A phenylalanine on one helix of the target, an ester cyclase from an unclassified Nitratireductor, marks a site that also takes in a second helix and several loops. Its partner here is a 91-residue minibinder.

Target sequence: MTVESKEQGVRDVIDAYVEAMNHGDIERLRQIFAPDCEIQGVTGTGAFSFAASIWRQLHDSLNMKLVVEDCVVEKNRAAVRFRETGRWTAPFLDFDAPTGNSYELVAMEWFEIENNQVQKRWGVRDAAAQARQLGFPVAAGPVRPKEDAA

Starting binder sequence: SEAKRRYLATAAKMTKTLEELDKQVNAHPYMERDDKINAILDIRIVKLWIKDVSAQEVLDVNDAKDLIRKFKEAAARVRKGLAEADEAGKQ

Predicted starting complex, target first:
Amino acid sequence: MTVESKEQGVRDVIDAYVEAMNHGDIERLRQIFAPDCEIQGVTGTGAFSFAASIWRQLHDSLNMKLVVEDCVVEKNRAAVRFRETGRWTAPFLDFDAPTGNSYELVAMEWFEIENNQVQKRWGVRDAAAQARQLGFPVAAGPVRPKEDAA
Amino acid sequence: SEAKRRYLATAAKMTKTLEELDKQVNAHPYMERDDKINAILDIRIVKLWIKDVSAQEVLDVNDAKDLIRKFKEAAARVRKGLAEADEAGKQ
Repeated sequence: MTVESKEQGVRDVIDAYVEAMNHGDIERLRQIFAPDCEIQGVTGTGAFSFAASIWRQLHDSLNMKLVVEDCVVEKNRAAVRFRETGRWTAPFLDFDAPTGNSYELVAMEWFEIENNQVQKRWGVRDAAAQARQLGFPVAAGPVRPKEDAA
Repeated sequence: SEAKRRYLATAAKMTKTLEELDKQVNAHPYMERDDKINAILDIRIVKLWIKDVSAQEVLDVNDAKDLIRKFKEAAARVRKGLAEADEAGKQ
């Protein structure tokens, strides 16, 4: 198997992941992830189930869509830069008053692929920026100026 | 089963703790909005996880162990954030 063929296999897994994420296809995602996968540092047998619970809400409540803007592959590893968009239309993590607002952010995800499955996945997103764009009902605490020195 | 019964008792305690932390974060007078958001999301993700593991007909004991570990980690992060915000308010 050539380097180009192995790296195309990695890109194919990532393409399948993105398609499944954009359709909320949790059954397909289960097949894409290895049964003993690690996600965000969670390595127990329930790592996928934890992630899937969150991914379901991102899809169903925030209408999340991922677009691959760039993908760098080396051996069995990939780094992907996504444009993530969505709209808040249903209750999300006990925020039960959706605003209908849209969001757009950059998401970065790291993948390690083994046996045509995702063995390890990490991701980072600016959740605070998402919350600001969507209008989560969370207010800053008061900030008081220091009193004048008399 | 016995394992599930013990888990459900623990899950109730964890849920009560997370609900109390959520209230403390939401009501905090000095915590910055981004810090509140991150703490609330930490809390609510673990609450969702508790719901999912509690719904298992046959408890996966390893899932329960991972959940309890993640609960302790999240609670520690949230309590640290509250303490830092309390200290910032003294400034």

All structures and outcomes below are computed, not measured. Each step makes substitutions in the running best binder, and they are carried forward only if the result ranks higher.

Is predicted binding impaired by N38→S/Q91→M? No, it's preserved. Binder N38 only grazes target A127 and A128, and serine makes no lasting contact. Position 91 stays off the interface with either side chain.

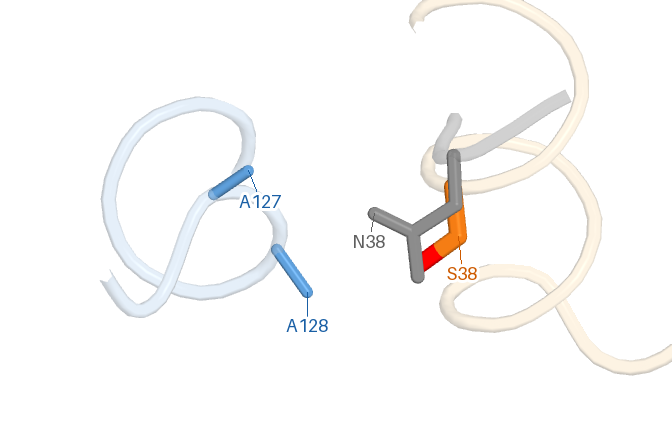
N38→S near target A127 and A128, with the old side chain gray, the new one orange and target residues blue. Dashes in these pictures mark polar contacts in a single prediction; the text follows the consensus of the predictions, so the two can differ.

Good or bad for modelled binding: K36→R/D52→E? Neither. Arginine repeats lysine's packing against target V138 and its hydrogen bond to the A139 backbone. Glutamate trades a hydrogen bond to target S53 for packing there and a salt bridge to target R56.

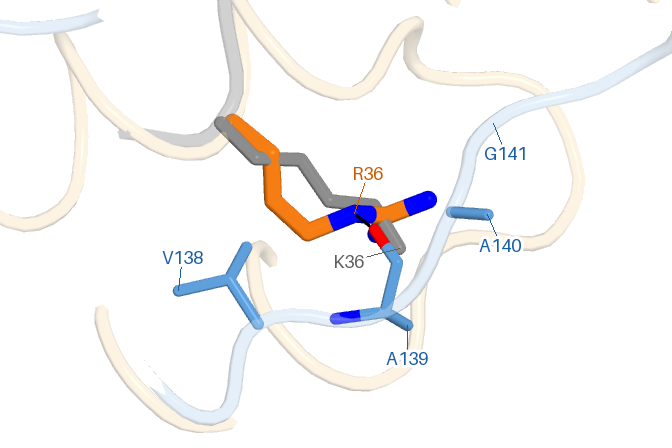
K36→R beside target V138 to G141.

Would R33→K/W49→F tighten or loosen the predicted grip on the target? Neither, likely. Lysine rests against target V138 but lacks arginine's hydrogen bonds to the F136 and V138 backbone. Phenylalanine, like tryptophan, meets target F50 with an aromatic ring.

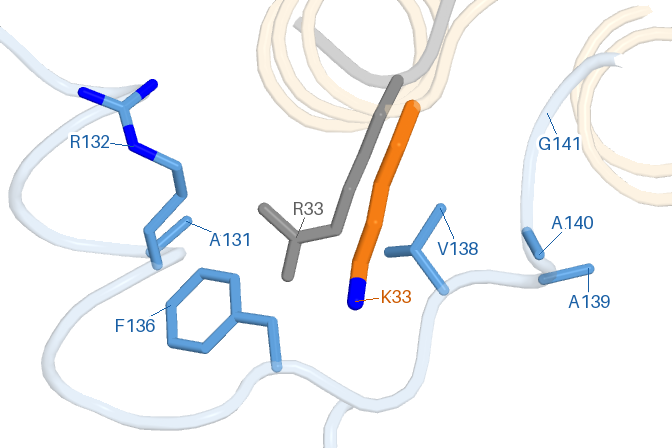
R33→K beside target F136, V138 and A140.

Does D34→E/I37→R give better predicted affinity than the running best has? No, poorer. Glutamate keeps the salt bridge to target R132, but arginine loses isoleucine's packing against target A128 and V138. Binder R33 also loses its hydrogen bonds to the target backbone. A long, charged side chain may suit this nonpolar patch badly, though either substitution could contribute.

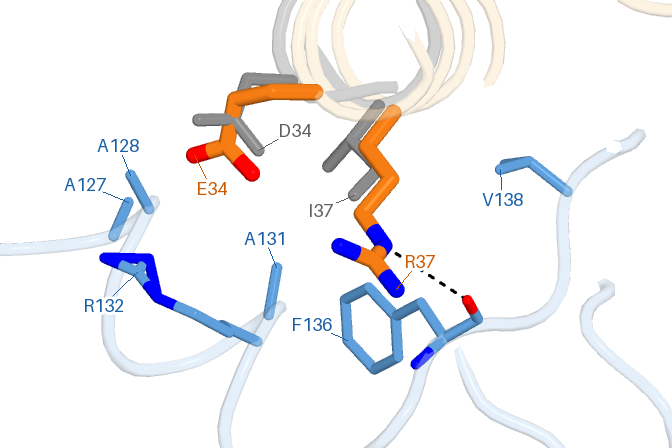
D34→E/I37→R among target A128, A131, R132, F136 and V138.

Is computed binding impaired by I37→W/I45→D? Yes, severely. Binder I37 had fitted against target A128, A131 and V138, and binder I45 against target I54. The variant cannot be placed reliably, so its contacts are unknown. Excess bulk at 37 and a charge facing a hydrophobic surface at 45 are both plausible causes.

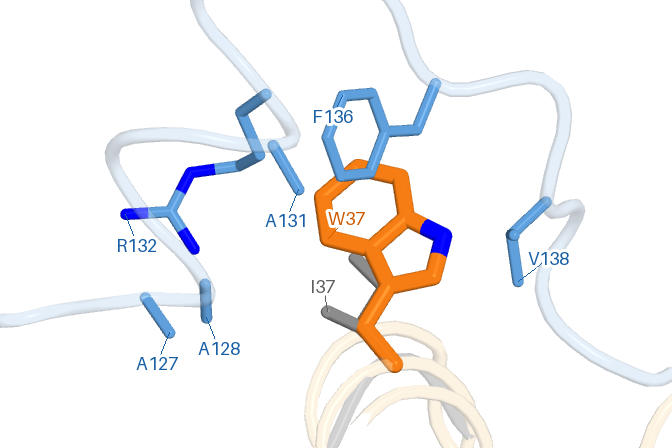
I37→W laid onto the running best's pose, near target A128, A131 and V138.

Is K36→W/I40→W good or bad for predicted binding? Very bad. Both original side chains lean on target V138. The tryptophans lie elsewhere, the first along target P137 and A140 to P142, the second against target F95 and F136. The binder shifts and its I37 also leaves target V138, suggesting that the two rings together are too bulky for the original fit.

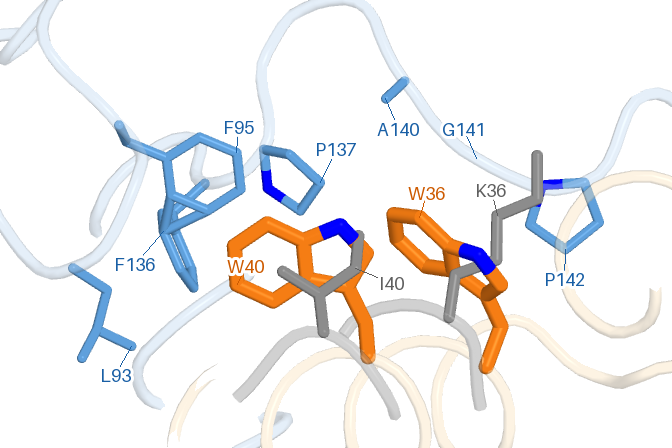
K36→W/I40→W with target F95, F136, P137 and A140 to P142.

Would R33→Q/D66→Q tighten or loosen the modelled grip? Tighten it, and this variant becomes the running best. Binder Q33 keeps the hydrogen bond to the target's V138 backbone, though not to F136. Binder Q66 still touches target F50, and adds packing against V42 and a hydrogen bond to the T43 backbone. These additions may explain the gain, but the pair is not tested separately.

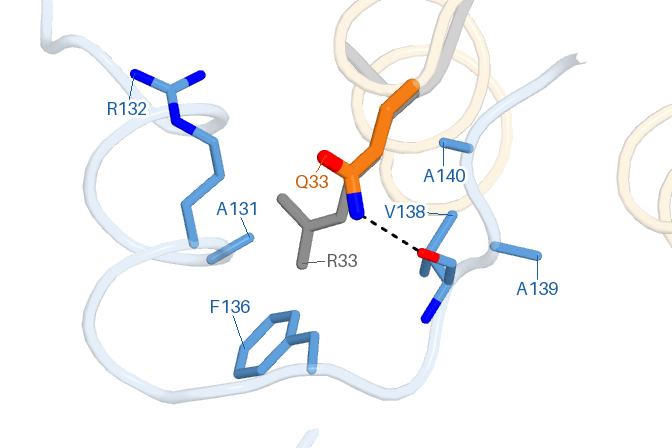
R33→Q beside target F136, V138 and A140.

Does P29→F/N38→R improve on the running best's expected affinity? No, it is about equal. Phenylalanine makes fuller contact with target P142 than proline does, while arginine merely brushes target A128. Both positions appear peripheral.

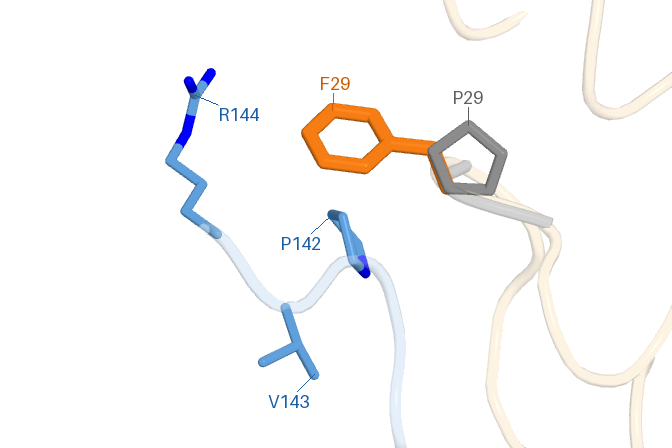
P29→F near target P142, V143 and R144.

Is predicted binding impaired by K36→M/I40→E? No, it holds. Methionine lies against target A139 and G141 instead of V138, and glutamate only skims the V138 that isoleucine pressed against. New packing elsewhere, on target L93 and I54, may compensate.

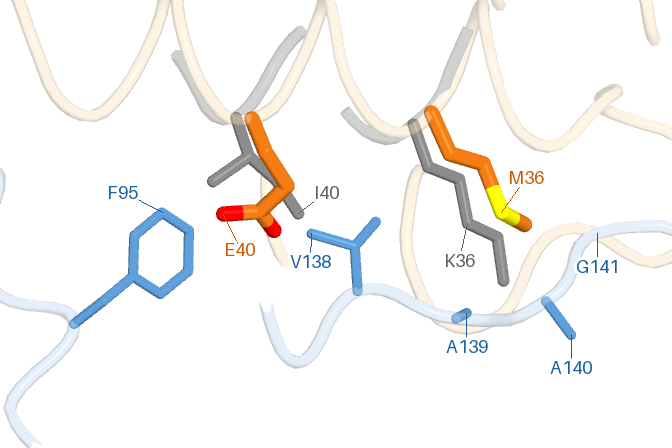
K36→M/I40→E with target F95 and V138 to G141.

Good or bad for computed binding: D52→V/D63→F? Neither good nor bad. Valine exchanges the hydrogen bond to target S53 for contact with F50. Phenylalanine spreads over target V42, G46, A47 and F50, where aspartate made only glancing contact. The contacts do not explain why this extra packing brings no gain.

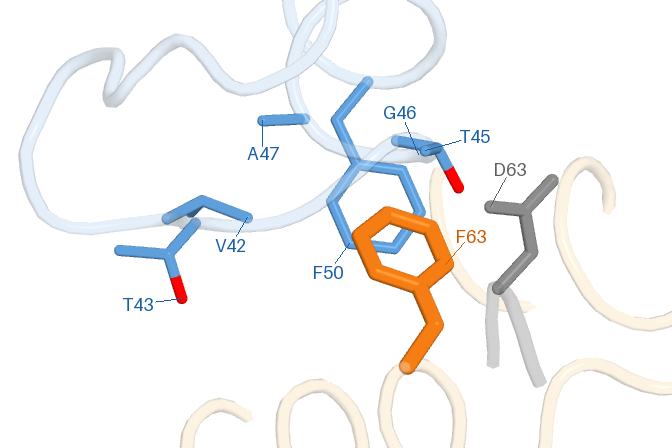
D63→F near target V42, G46, A47 and F50.

Would D34→N/I37→M tighten or loosen the predicted grip? Loosen it. Asparagine replaces the salt bridge to target R132 with a hydrogen bond. Methionine keeps isoleucine's partners and also reaches target R132. Losing the charge pair is a plausible cost, although methionine's greater flexibility could matter too.

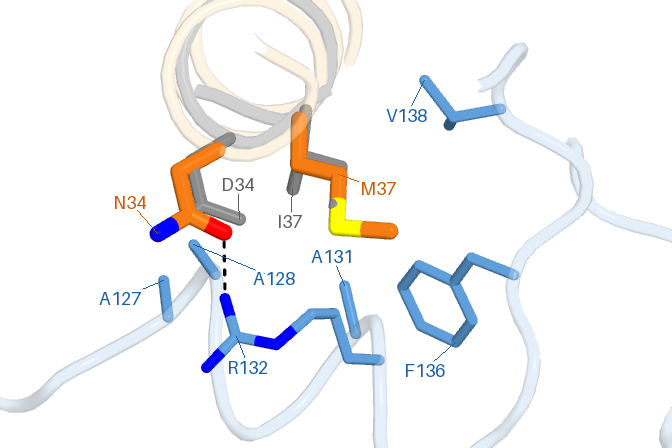
D34→N/I37→M among target A128, A131, R132 and V138.

Does K36→Q/W49→M give better modelled affinity than the running best has? No, poorer affinity. Glutamine bonds to the target's G141 backbone, and binder positions 33, 36 and 40 all lose contacts with target V138. Methionine still touches target F50 but lacks tryptophan's ring and its hydrogen bond to that residue's backbone. Either set of losses could be responsible.

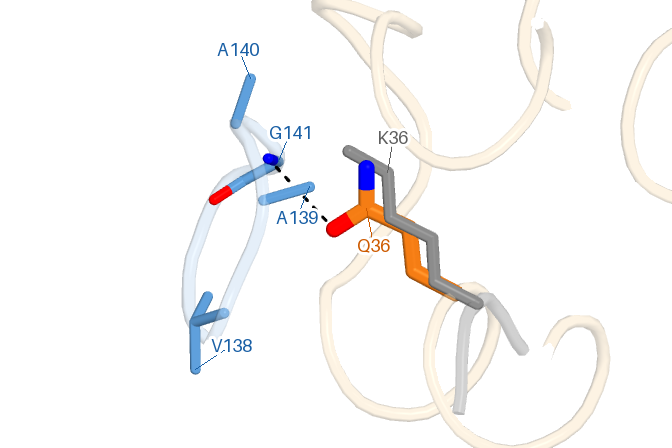
K36→Q beside target V138 to G141.

Is expected binding impaired by I37→V/K90→R? No, it's preserved. Valine no longer reaches target A128 but keeps A131 and V138, so a smaller branched hydrophobic residue seems sufficient. Binder position 90 has no stable target contact before or after.

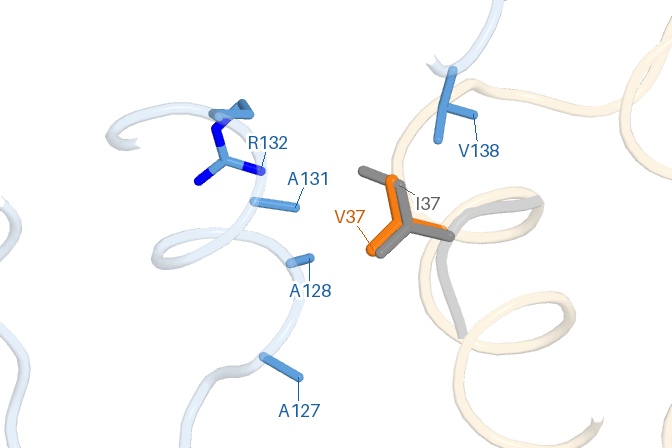
I37→V among target A128, A131 and V138.

Good or bad for predicted binding: D52→L/R69→K? Good, and both substitutions join the running best. Leucine gives up the hydrogen bond to target S53 to sit against S49 and F50. Binder L67 now meets target F50 too, and binder Q66 gains another hydrogen bond to target T43. Neither residue at 69 holds a target contact, so leucine is the likelier contributor, perhaps because it reaches further than the valine tried earlier.

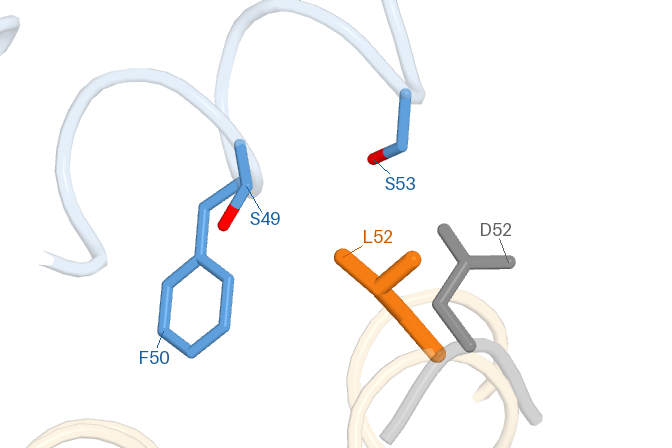
D52→L beside target S49, F50 and S53.

Would Q33→H/L52→D tighten or loosen the computed grip? Loosen it. Histidine retains glutamine's contacts with target V138 and A140. Aspartate returns to target S53, and target F50 loses its packing with binder positions 52 and 67. This supports a role for leucine, though a cost from histidine cannot be excluded.

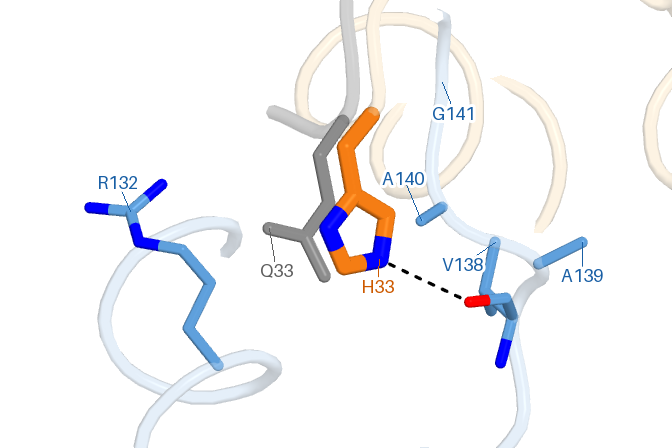
Q33→H near target R132, V138 and A140.

Does W49→F/L67→A give better predicted affinity than the running best has? No, about equal affinity. Phenylalanine stays against target F50 without tryptophan's hydrogen bonds, while alanine loses leucine's contact there. Binder I45 picks up target F50 and L93, which may offset the losses.

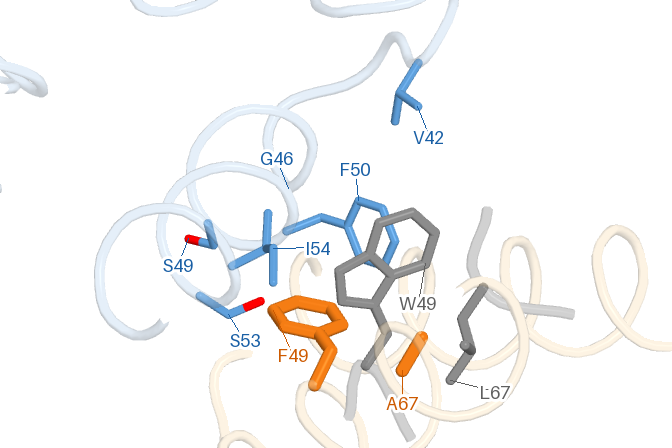
W49→F/L67→A with target S49, F50, S53 and I54.

Is modelled binding impaired by W49→F/Q66→E? Yes, impaired. Phenylalanine keeps the packing against target F50 and I54 but drops the hydrogen bonds. Glutamate retains only target V42, losing F50 and the hydrogen bonds to T43. Since W49→F is tolerated in other pairings, suspicion falls on the acid at 66.

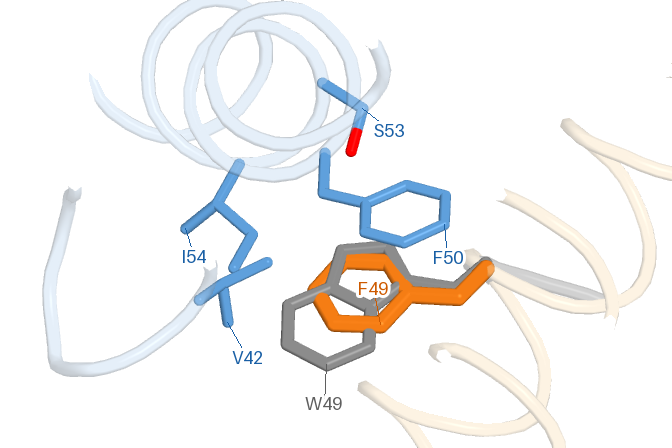
W49→F near target V42, F50, S53 and I54.

Would Q33→V/Q66→W tighten or loosen the expected grip? Loosen it. Valine still touches target A140, and tryptophan still covers target V42 and F50, but the glutamines' hydrogen bonds to target V138 and T43 are gone. Bonds from binder D60 and D63 to target T45 and G46 also disappear. Packing alone seems not to replace these polar contacts.

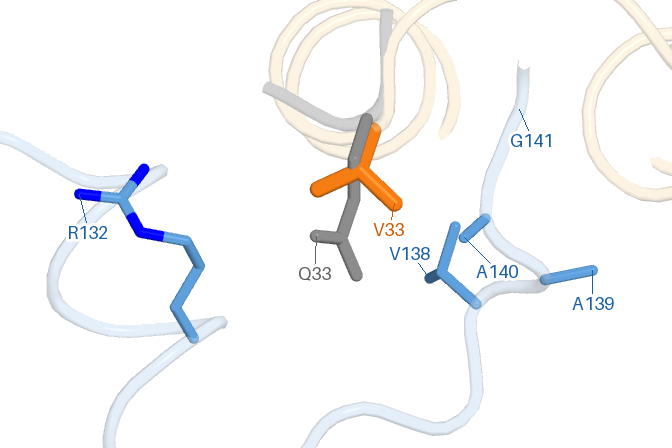
Q33→V beside target V138 to G141.

The best design overall carries R33→Q/D52→L/D66→Q/R69→K. It is predicted to bind better than the start, with a confidently modelled interface.

Final binder sequence: SEAKRRYLATAAKMTKTLEELDKQVNAHPYMEQDDKINAILDIRIVKLWIKLVSAQEVLDVNDAKQLIKKFKEAAARVRKGLAEADEAGKQ

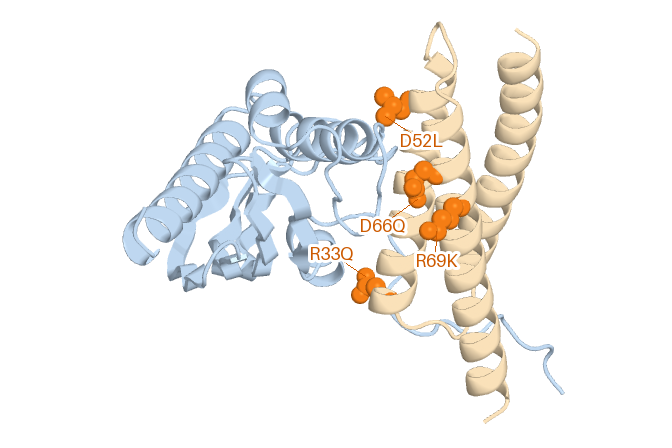
The whole final complex, with the target pale blue, the binder pale orange and side chains that differ from the start as orange spheres.

The predictions favor a binder that surrounds target F50 with hydrophobic side chains, notably an aromatic residue at binder position 49 and leucine at 52. They favor glutamine at 66, which both packs there and hydrogen bonds to target T43. Across the site, they favor an acid at binder position 34 facing target R132, isoleucine or valine at 37 against target A131 and V138, and a hydrogen bonding residue such as glutamine at 33 for the V138 backbone. Between these regions, the best design keeps binder I45 and L48 against target I54, and binder R44 on the target loop from L93 to F95, although positions 44 and 48 are never varied.

Because the substitutions come in pairs, the cautions are inferences. The predictions argue against charge or great bulk at binder position 37, an acid at 45 or 66, tryptophans at both 36 and 40, and giving up the salt bridge at 34.